The target is a DUF1127 domain-containing protein from Rhodobacterales, possibly represented here by a single domain. Its binding site combines helical surface with loop residues, including a hydrophobic C-terminal tail.

Target sequence: MATVSSHVSAPAGIFAKLSAFFHSVSVALVAYMERRTRADQIAALQAKSDEELAKMGVNRDNIPAYVFRDLFYV

Starting antibody Fv: VH: EVKLEESGGGLVQPGGSMKLSCVASGITFSDLQVSWVRQSPEKGLEWVAEIGMEEYGYATHYAASVKGRFTISRDDSKSSVYLQMNNLRPEDTGIYYCTTLIIDGELKNYWGQGTSLTVSS VL: DIVLTQSPASLAVSLGQRATISCRASESVVKEGIDLLNWFQQRPGQPPKLLIYAASNLASGVPARFSGSGSGTDFSLNIHPMEEDDTAMYFCQQTTKHPKTFGGGTKLEIK

Numbering is sequential along each chain. Binder residues are marked VH or VL, and unmarked residues belong to the target. All structures and binding outcomes here come from prediction, not measurement.

Initially, both antibody chains surround the target's L71, F72, Y73 and V74, while CDR-H3 lies along A65, Y66 and R69. Salt bridges join VH E55 to R69 and VL E32 to R38. Each round modifies the baseline, the best design so far.

In round 1, prediction places VH M53H level with the baseline. The CDR-H2 methionine packs against Y73, whereas histidine only grazes Y73 and R69, and VL Q93 loses contact with V74. The methionine's packing appears dispensable, and the baseline stands.

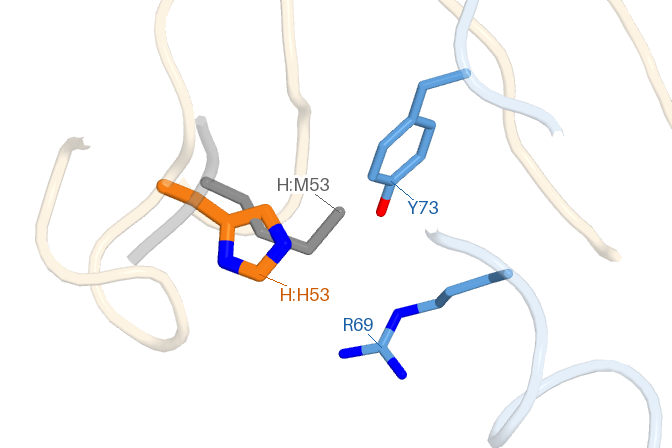
VH M53H near R69 and Y73, with the old binder overlaid on the new pose; close-ups show old side chains in gray, new ones in orange and target residues in blue. Each close-up shows one of several predicted models, with close polar atoms joined by dashes; the discussion ignores those that don't recur across predictions.

Were the binder to take on VH S35G and VL E32Q, as in round 2, predicted binding would weaken. No reliable pose emerges. Glycine lacks the CDR-H1 hydroxyl that hydrogen-bonds to the V74 backbone, and glutamine lacks the CDR-L1 charge that pairs with R38. Either loss could be responsible.

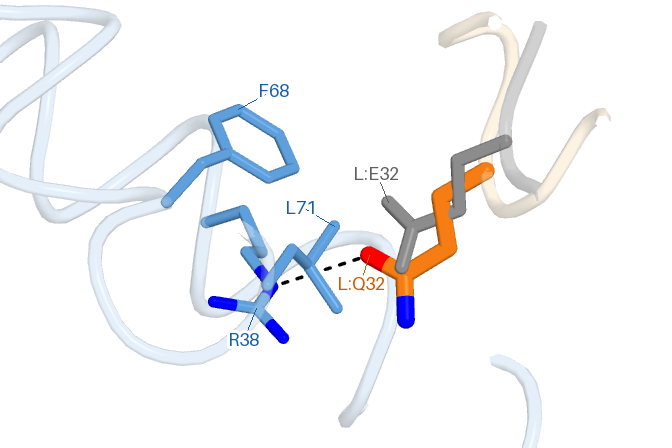
VL E32Q with target R38, F68 and L71.

Given VH L101I and VH G105Q in round 3, the model expects essentially unaltered binding. Within CDR-H3, position 101 shifts its packing from F72 and Y73 to Y73 and V74. The glutamine rests against N59, and the backbone hydrogen bond to N62 passes from position 105 to VH D104. Contacts seem merely redistributed, and neither substitution is kept.

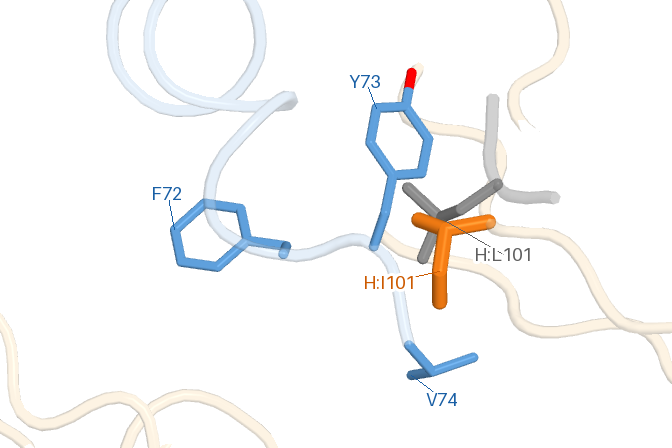
VH L101I with target F72, Y73 and V74.

Following VL E32N in round 4, the complex shows impaired predicted binding, and its pose is uncertain. The original glutamate pairs with R38 and packs against L71. Asparagine is neutral and shorter, so this isolated substitution suggests that charge, reach or both matter here.

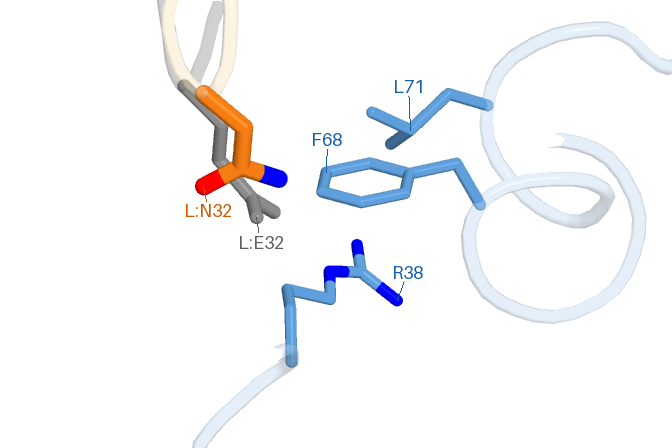
VL E32N overlaid on the earlier pose, with target R38, F68 and L71.

In round 5, the binder bearing VL E32S and VL T95S is predicted to engage the target less tightly than the baseline, again without a dependable pose. Serine at 32 cannot form the R38 salt bridge. In CDR-L3, serine retains the hydroxyl with which threonine bonds to the L71 backbone but lacks its methyl group. The lost charge is a plausible cause, although the effects are not separated.

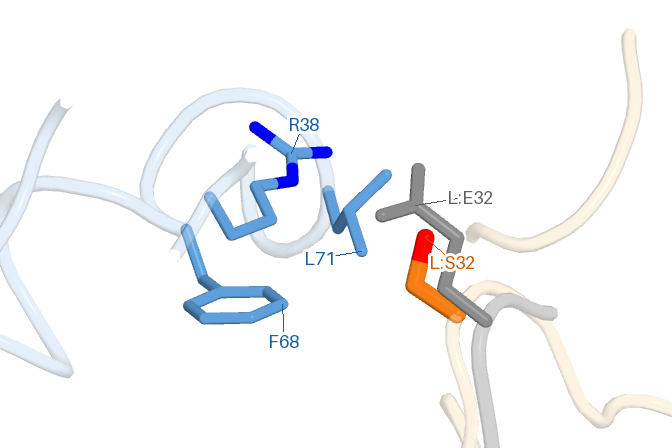
VL E32S overlaid on the earlier pose, with target R38, F68 and L71.

Round 6 combines VH M53H with VH D104G, which prediction places above the baseline. The histidine now hydrogen-bonds to Y73. Where aspartate only brushed G57 and N62, glycine makes a backbone-to-backbone hydrogen bond with N59, and neighboring VH G105 makes one with G57. VH I103 gains F72, although some packing on F72 and V74 is lost elsewhere.

Because VH M53H alone was neutral, the gain probably depends on the glycine, alone or with the histidine. Its flexibility may let CDR-H3 settle against the target loop. Both substitutions enter the baseline.

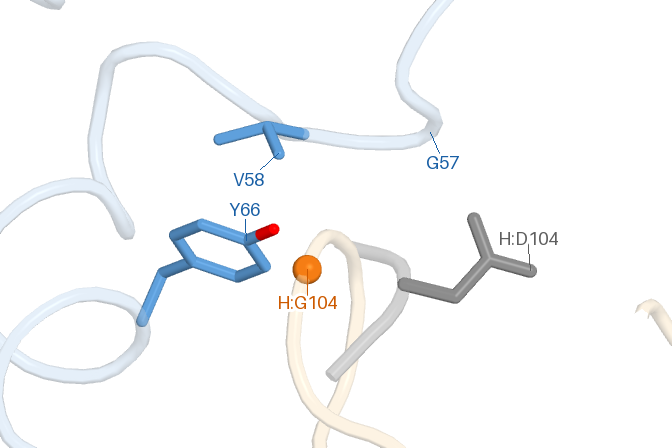
VH D104G with target G57, V58 and Y66.

Were the binder to adopt VH Y56Q and VH G105R in round 7, the expected result would be improved binding. The CDR-H2 glutamine keeps the tyrosine's contact with Y73 but gives up D70. Arginine preserves the backbone bonds to G57 and N62, adds one to N59, packs against G57 and hydrogen-bonds to the A54 backbone. Nearby, VH G104 bonds to N62, while VH H53 gains packing on Y73 and VL A54 on F72. Arginine's long, donor-rich side chain suits exposed backbone carbonyls, but credit cannot be divided between the substitutions. Both are carried forward.

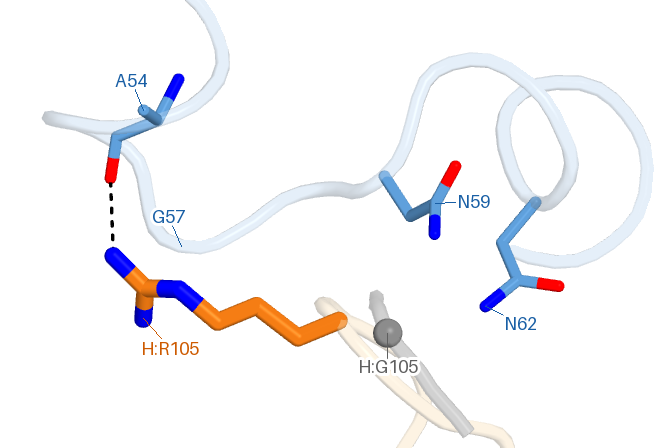
VH G105R with target A54, G57, N59 and N62.

Given VH N109D in round 8, the model expects improved binding. This CDR-H3 asparagine scarcely reaches V74, and aspartate has no persistent target contact. Elsewhere, VH T99 regains V74 and VL Y53 regains F72, while VH I103 loses F72. Direct contacts do not explain the gain, which may reflect a change in loop positioning. The substitution joins the baseline.

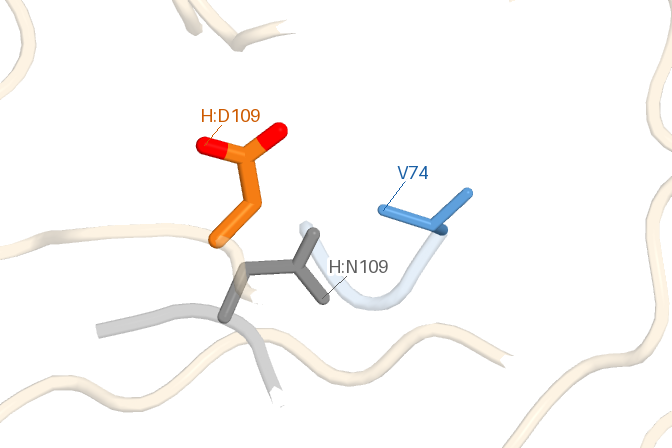
VH N109D with target V74.

Following VH D31L and VL Y53M in round 9, the modelled complex shows impaired binding. The CDR-H1 aspartate lies at the fringe of Y73, and leucine finds no lasting contact. The framework tyrosine packs against both A65 and F72, whereas methionine retains only F72. VH R105 also loses its backbone bond to N59. Reduced coverage of the target helix may contribute.

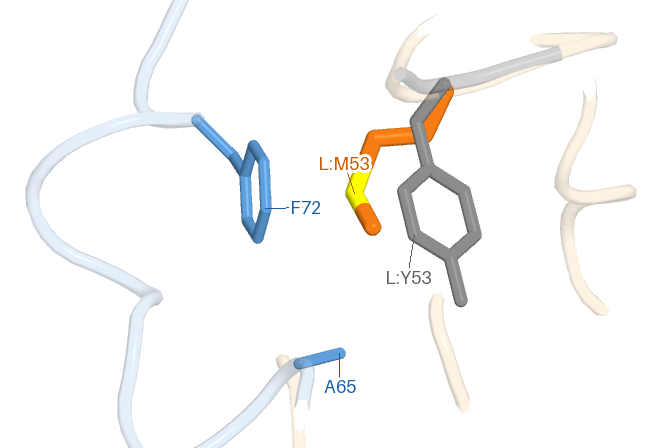
VL Y53M with target A65 and F72.

The round 10 binder, bearing VH S35W and VL T95S, is predicted to engage the target far less tightly than the baseline. The model cannot place it with confidence. Both original residues hydrogen-bond to the tail's backbone, at V74 and L71 respectively. Tryptophan probably crowds the space that serine leaves for V74, although the VL substitution may share responsibility.

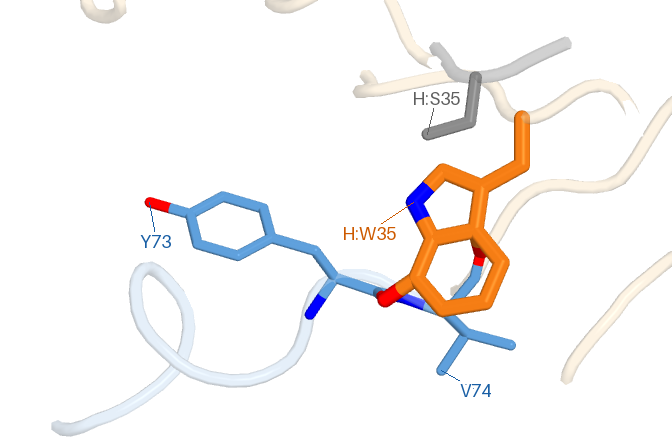
VH S35W with target Y73 and V74.

For round 11, prediction puts VL Y53G with VL T95S far below the baseline, with no trustworthy pose. Glycine removes the entire ring that covers A65 and F72, plausibly leaving a gap, while serine trims the residue bonded to the L71 backbone. VL T95S has appeared only in pairs, so its own cost is unresolved.

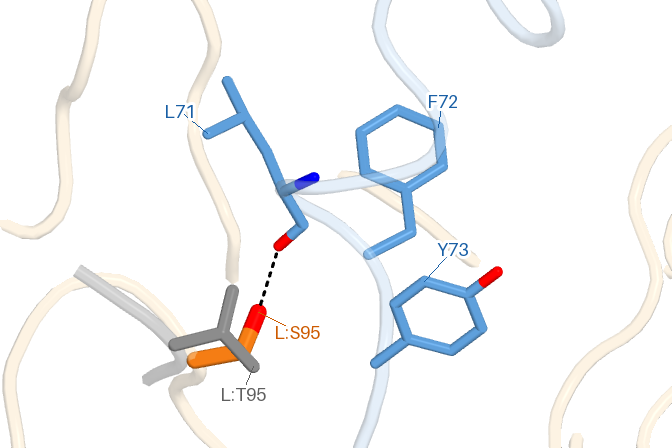
VL T95S with target L71, F72 and Y73.

Were VH I103T introduced, as in round 12, the predicted result would be a loss of binding. Isoleucine spans A65, Y66 and R69, but the smaller, more polar threonine misses A65. VH R105 loses its backbone bonds to N59 and N62, and VL I34 loses F72. A substantial hydrophobic side chain here appears both to cover the helix and to steady the adjoining loop.

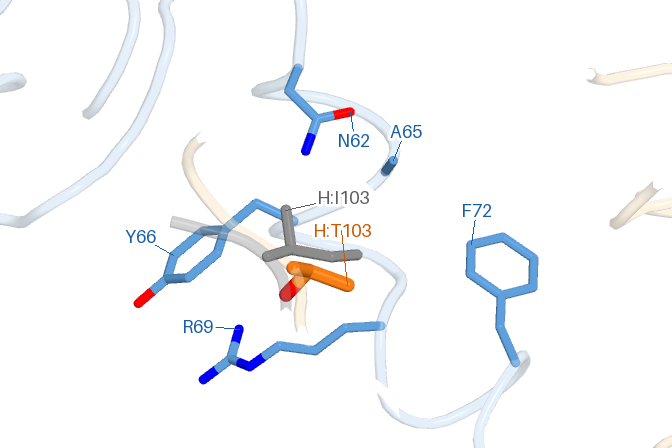
VH I103T with target N62, A65, Y66, R69 and F72.

Given VH G104A and VL L36I in round 13, the model expects diminished binding. Alanine keeps the backbone bonds to N59 and N62, and the CDR-L1 isoleucine, like leucine, contacts L71 and F72. However, VL E32 loses its packing on L71 and VL I34 on F72. The added methyl group or the altered branching may disturb the fit.

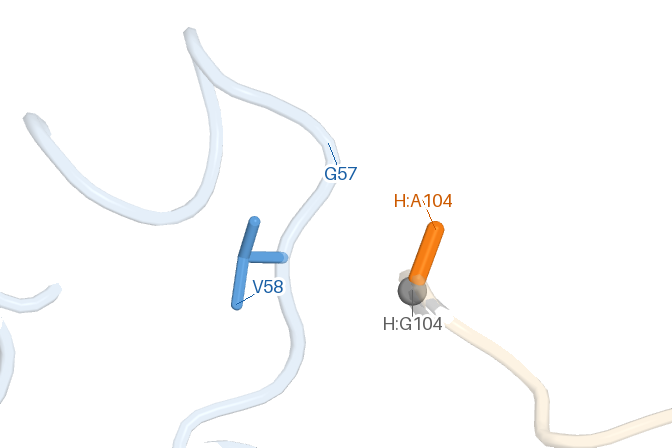
VH G104A with target G57 and V58.

Following VH L107M in round 14, predicted binding is impaired. The CDR-H3 leucine is only marginally in contact with N62 and A65. Methionine reaches F72, but VH R105 loses its backbone bond to N59. Extra hydrophobic contact apparently does not compensate for a disturbed loop.

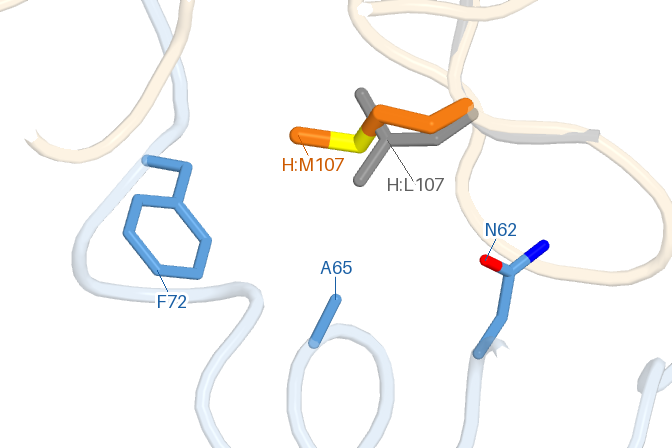
VH L107M with target N62, A65 and F72.

In round 15, the binder bearing VH H53L and VH R105G is expected to bind less tightly than the baseline. Leucine cannot reproduce the histidine's hydrogen bond and hardly meets Y73. Glycine retains backbone bonds to G57 and N59 but loses the bonds to A54 and N62 and the packing on G57. Both positions shed contacts, so either may account for the decline.

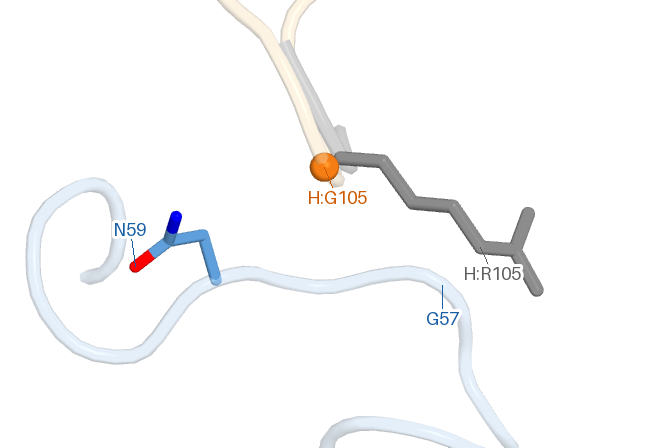
VH R105G with target G57 and N59, the old binder overlaid on the new pose.

Prediction places the round 16 pair, VH Q33L and VH G104D, far below the baseline. The CDR-H1 leucine packs against Y73 as glutamine does, and aspartate preserves the backbone bonds to N59 and N62. VH H53 loses its packing on Y73, and VL I34 on F72. These modest changes do not explain so large a drop, although the result agrees with a preference for glycine at 104.

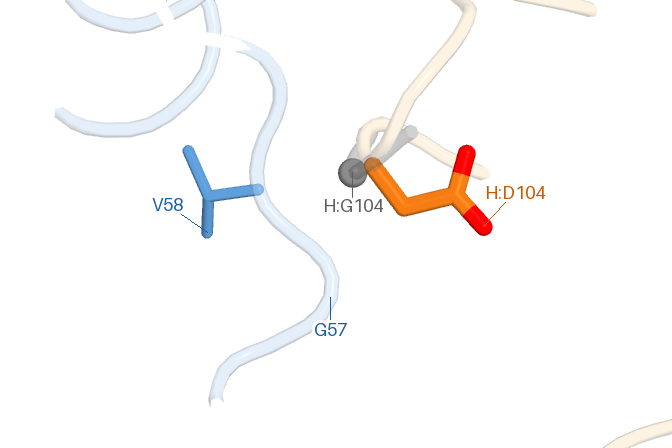
VH G104D with target G57 and V58.

Were the binder to acquire VH E50D and VL Y53V in round 17, it would suffer a large predicted loss of binding. In CDR-H2, either acidic residue only skims V74. Valine keeps F72 but not A65. Although VL K100 gains a bond to the V74 backbone, VH H53 loses its hydrogen bond and packing with Y73, and the salt bridge from VH E55 to R69 breaks. Shortening these side chains may unseat CDR-H2 from the target.

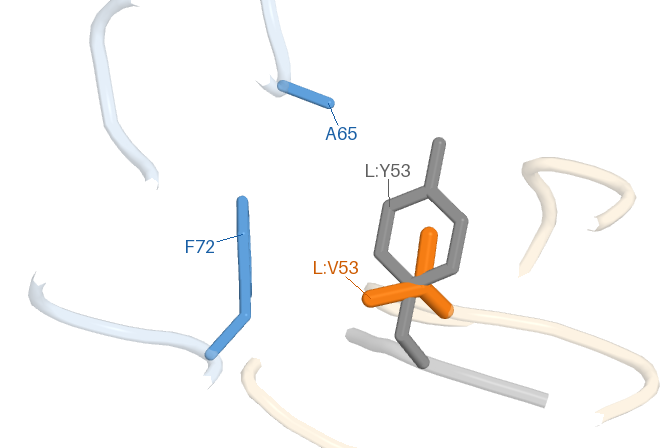
VL Y53V with target A65 and F72.

Given VL L36M and VL Y53F in round 18, the model expects diminished binding. Methionine still contacts L71 and F72, and phenylalanine still covers A65 and F72, so the contacts offer no explanation. The tyrosine hydroxyl or the leucine's shape may matter, and the baseline is retained.

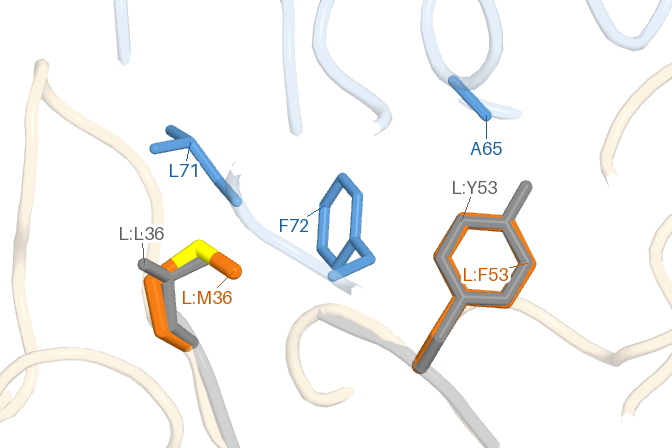
VL Y53F and VL L36M with target A65, L71 and F72, the old binder overlaid on the new pose.

The best design overall is that of round 8, carrying VH M53H, Y56Q, D104G, G105R and N109D with an unchanged VL. Its predicted binding is far better than that of the starting Fv, and its modelled interface is of moderate confidence.

Final sequence: VH: EVKLEESGGGLVQPGGSMKLSCVASGITFSDLQVSWVRQSPEKGLEWVAEIGHEEQGYATHYAASVKGRFTISRDDSKSSVYLQMNNLRPEDTGIYYCTTLIIGRELKDYWGQGTSLTVSS VL: DIVLTQSPASLAVSLGQRATISCRASESVVKEGIDLLNWFQQRPGQPPKLLIYAASNLASGVPARFSGSGSGTDFSLNIHPMEEDDTAMYFCQQTTKHPKTFGGGTKLEIK

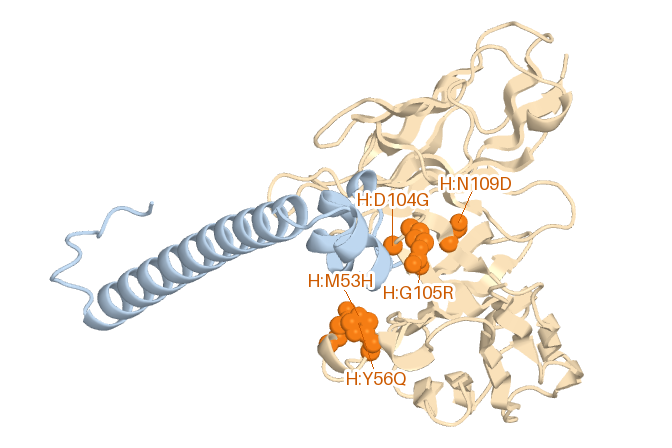
The final complex, with the target in pale blue, the binder in pale orange and side chains that differ from the start as orange spheres.

Against this target, the predictions favor enclosing the tail from L71 to V74 with hydrophobic side chains, including VH L101, VL I34, VL L36 and VL F40, while VH S35, VL T95 and VL K100 hydrogen-bond to its backbone. They favor tyrosine at VL 53 across A65 and F72, and isoleucine over threonine at VH 103. Histidine at VH 53 supplies a polar partner for Y73. Acidic residues at VL 32 and VH 55 complement R38 and R69, even though the former also lies near the like-charged E34. Along the target's A54 to N62 stretch, the preferred arrangement is a flexible glycine at VH 104 followed by a hydrogen-bonding arginine, with aspartate at VH 109 apparently helping indirectly.

Single substitutions argue against a short neutral residue at VL 32, a smaller polar one at VH 103 and methionine at VH 107. With less certainty, paired substitutions argue against bulk at VH 35, any side chain at VH 104 and replacement of VL Y53.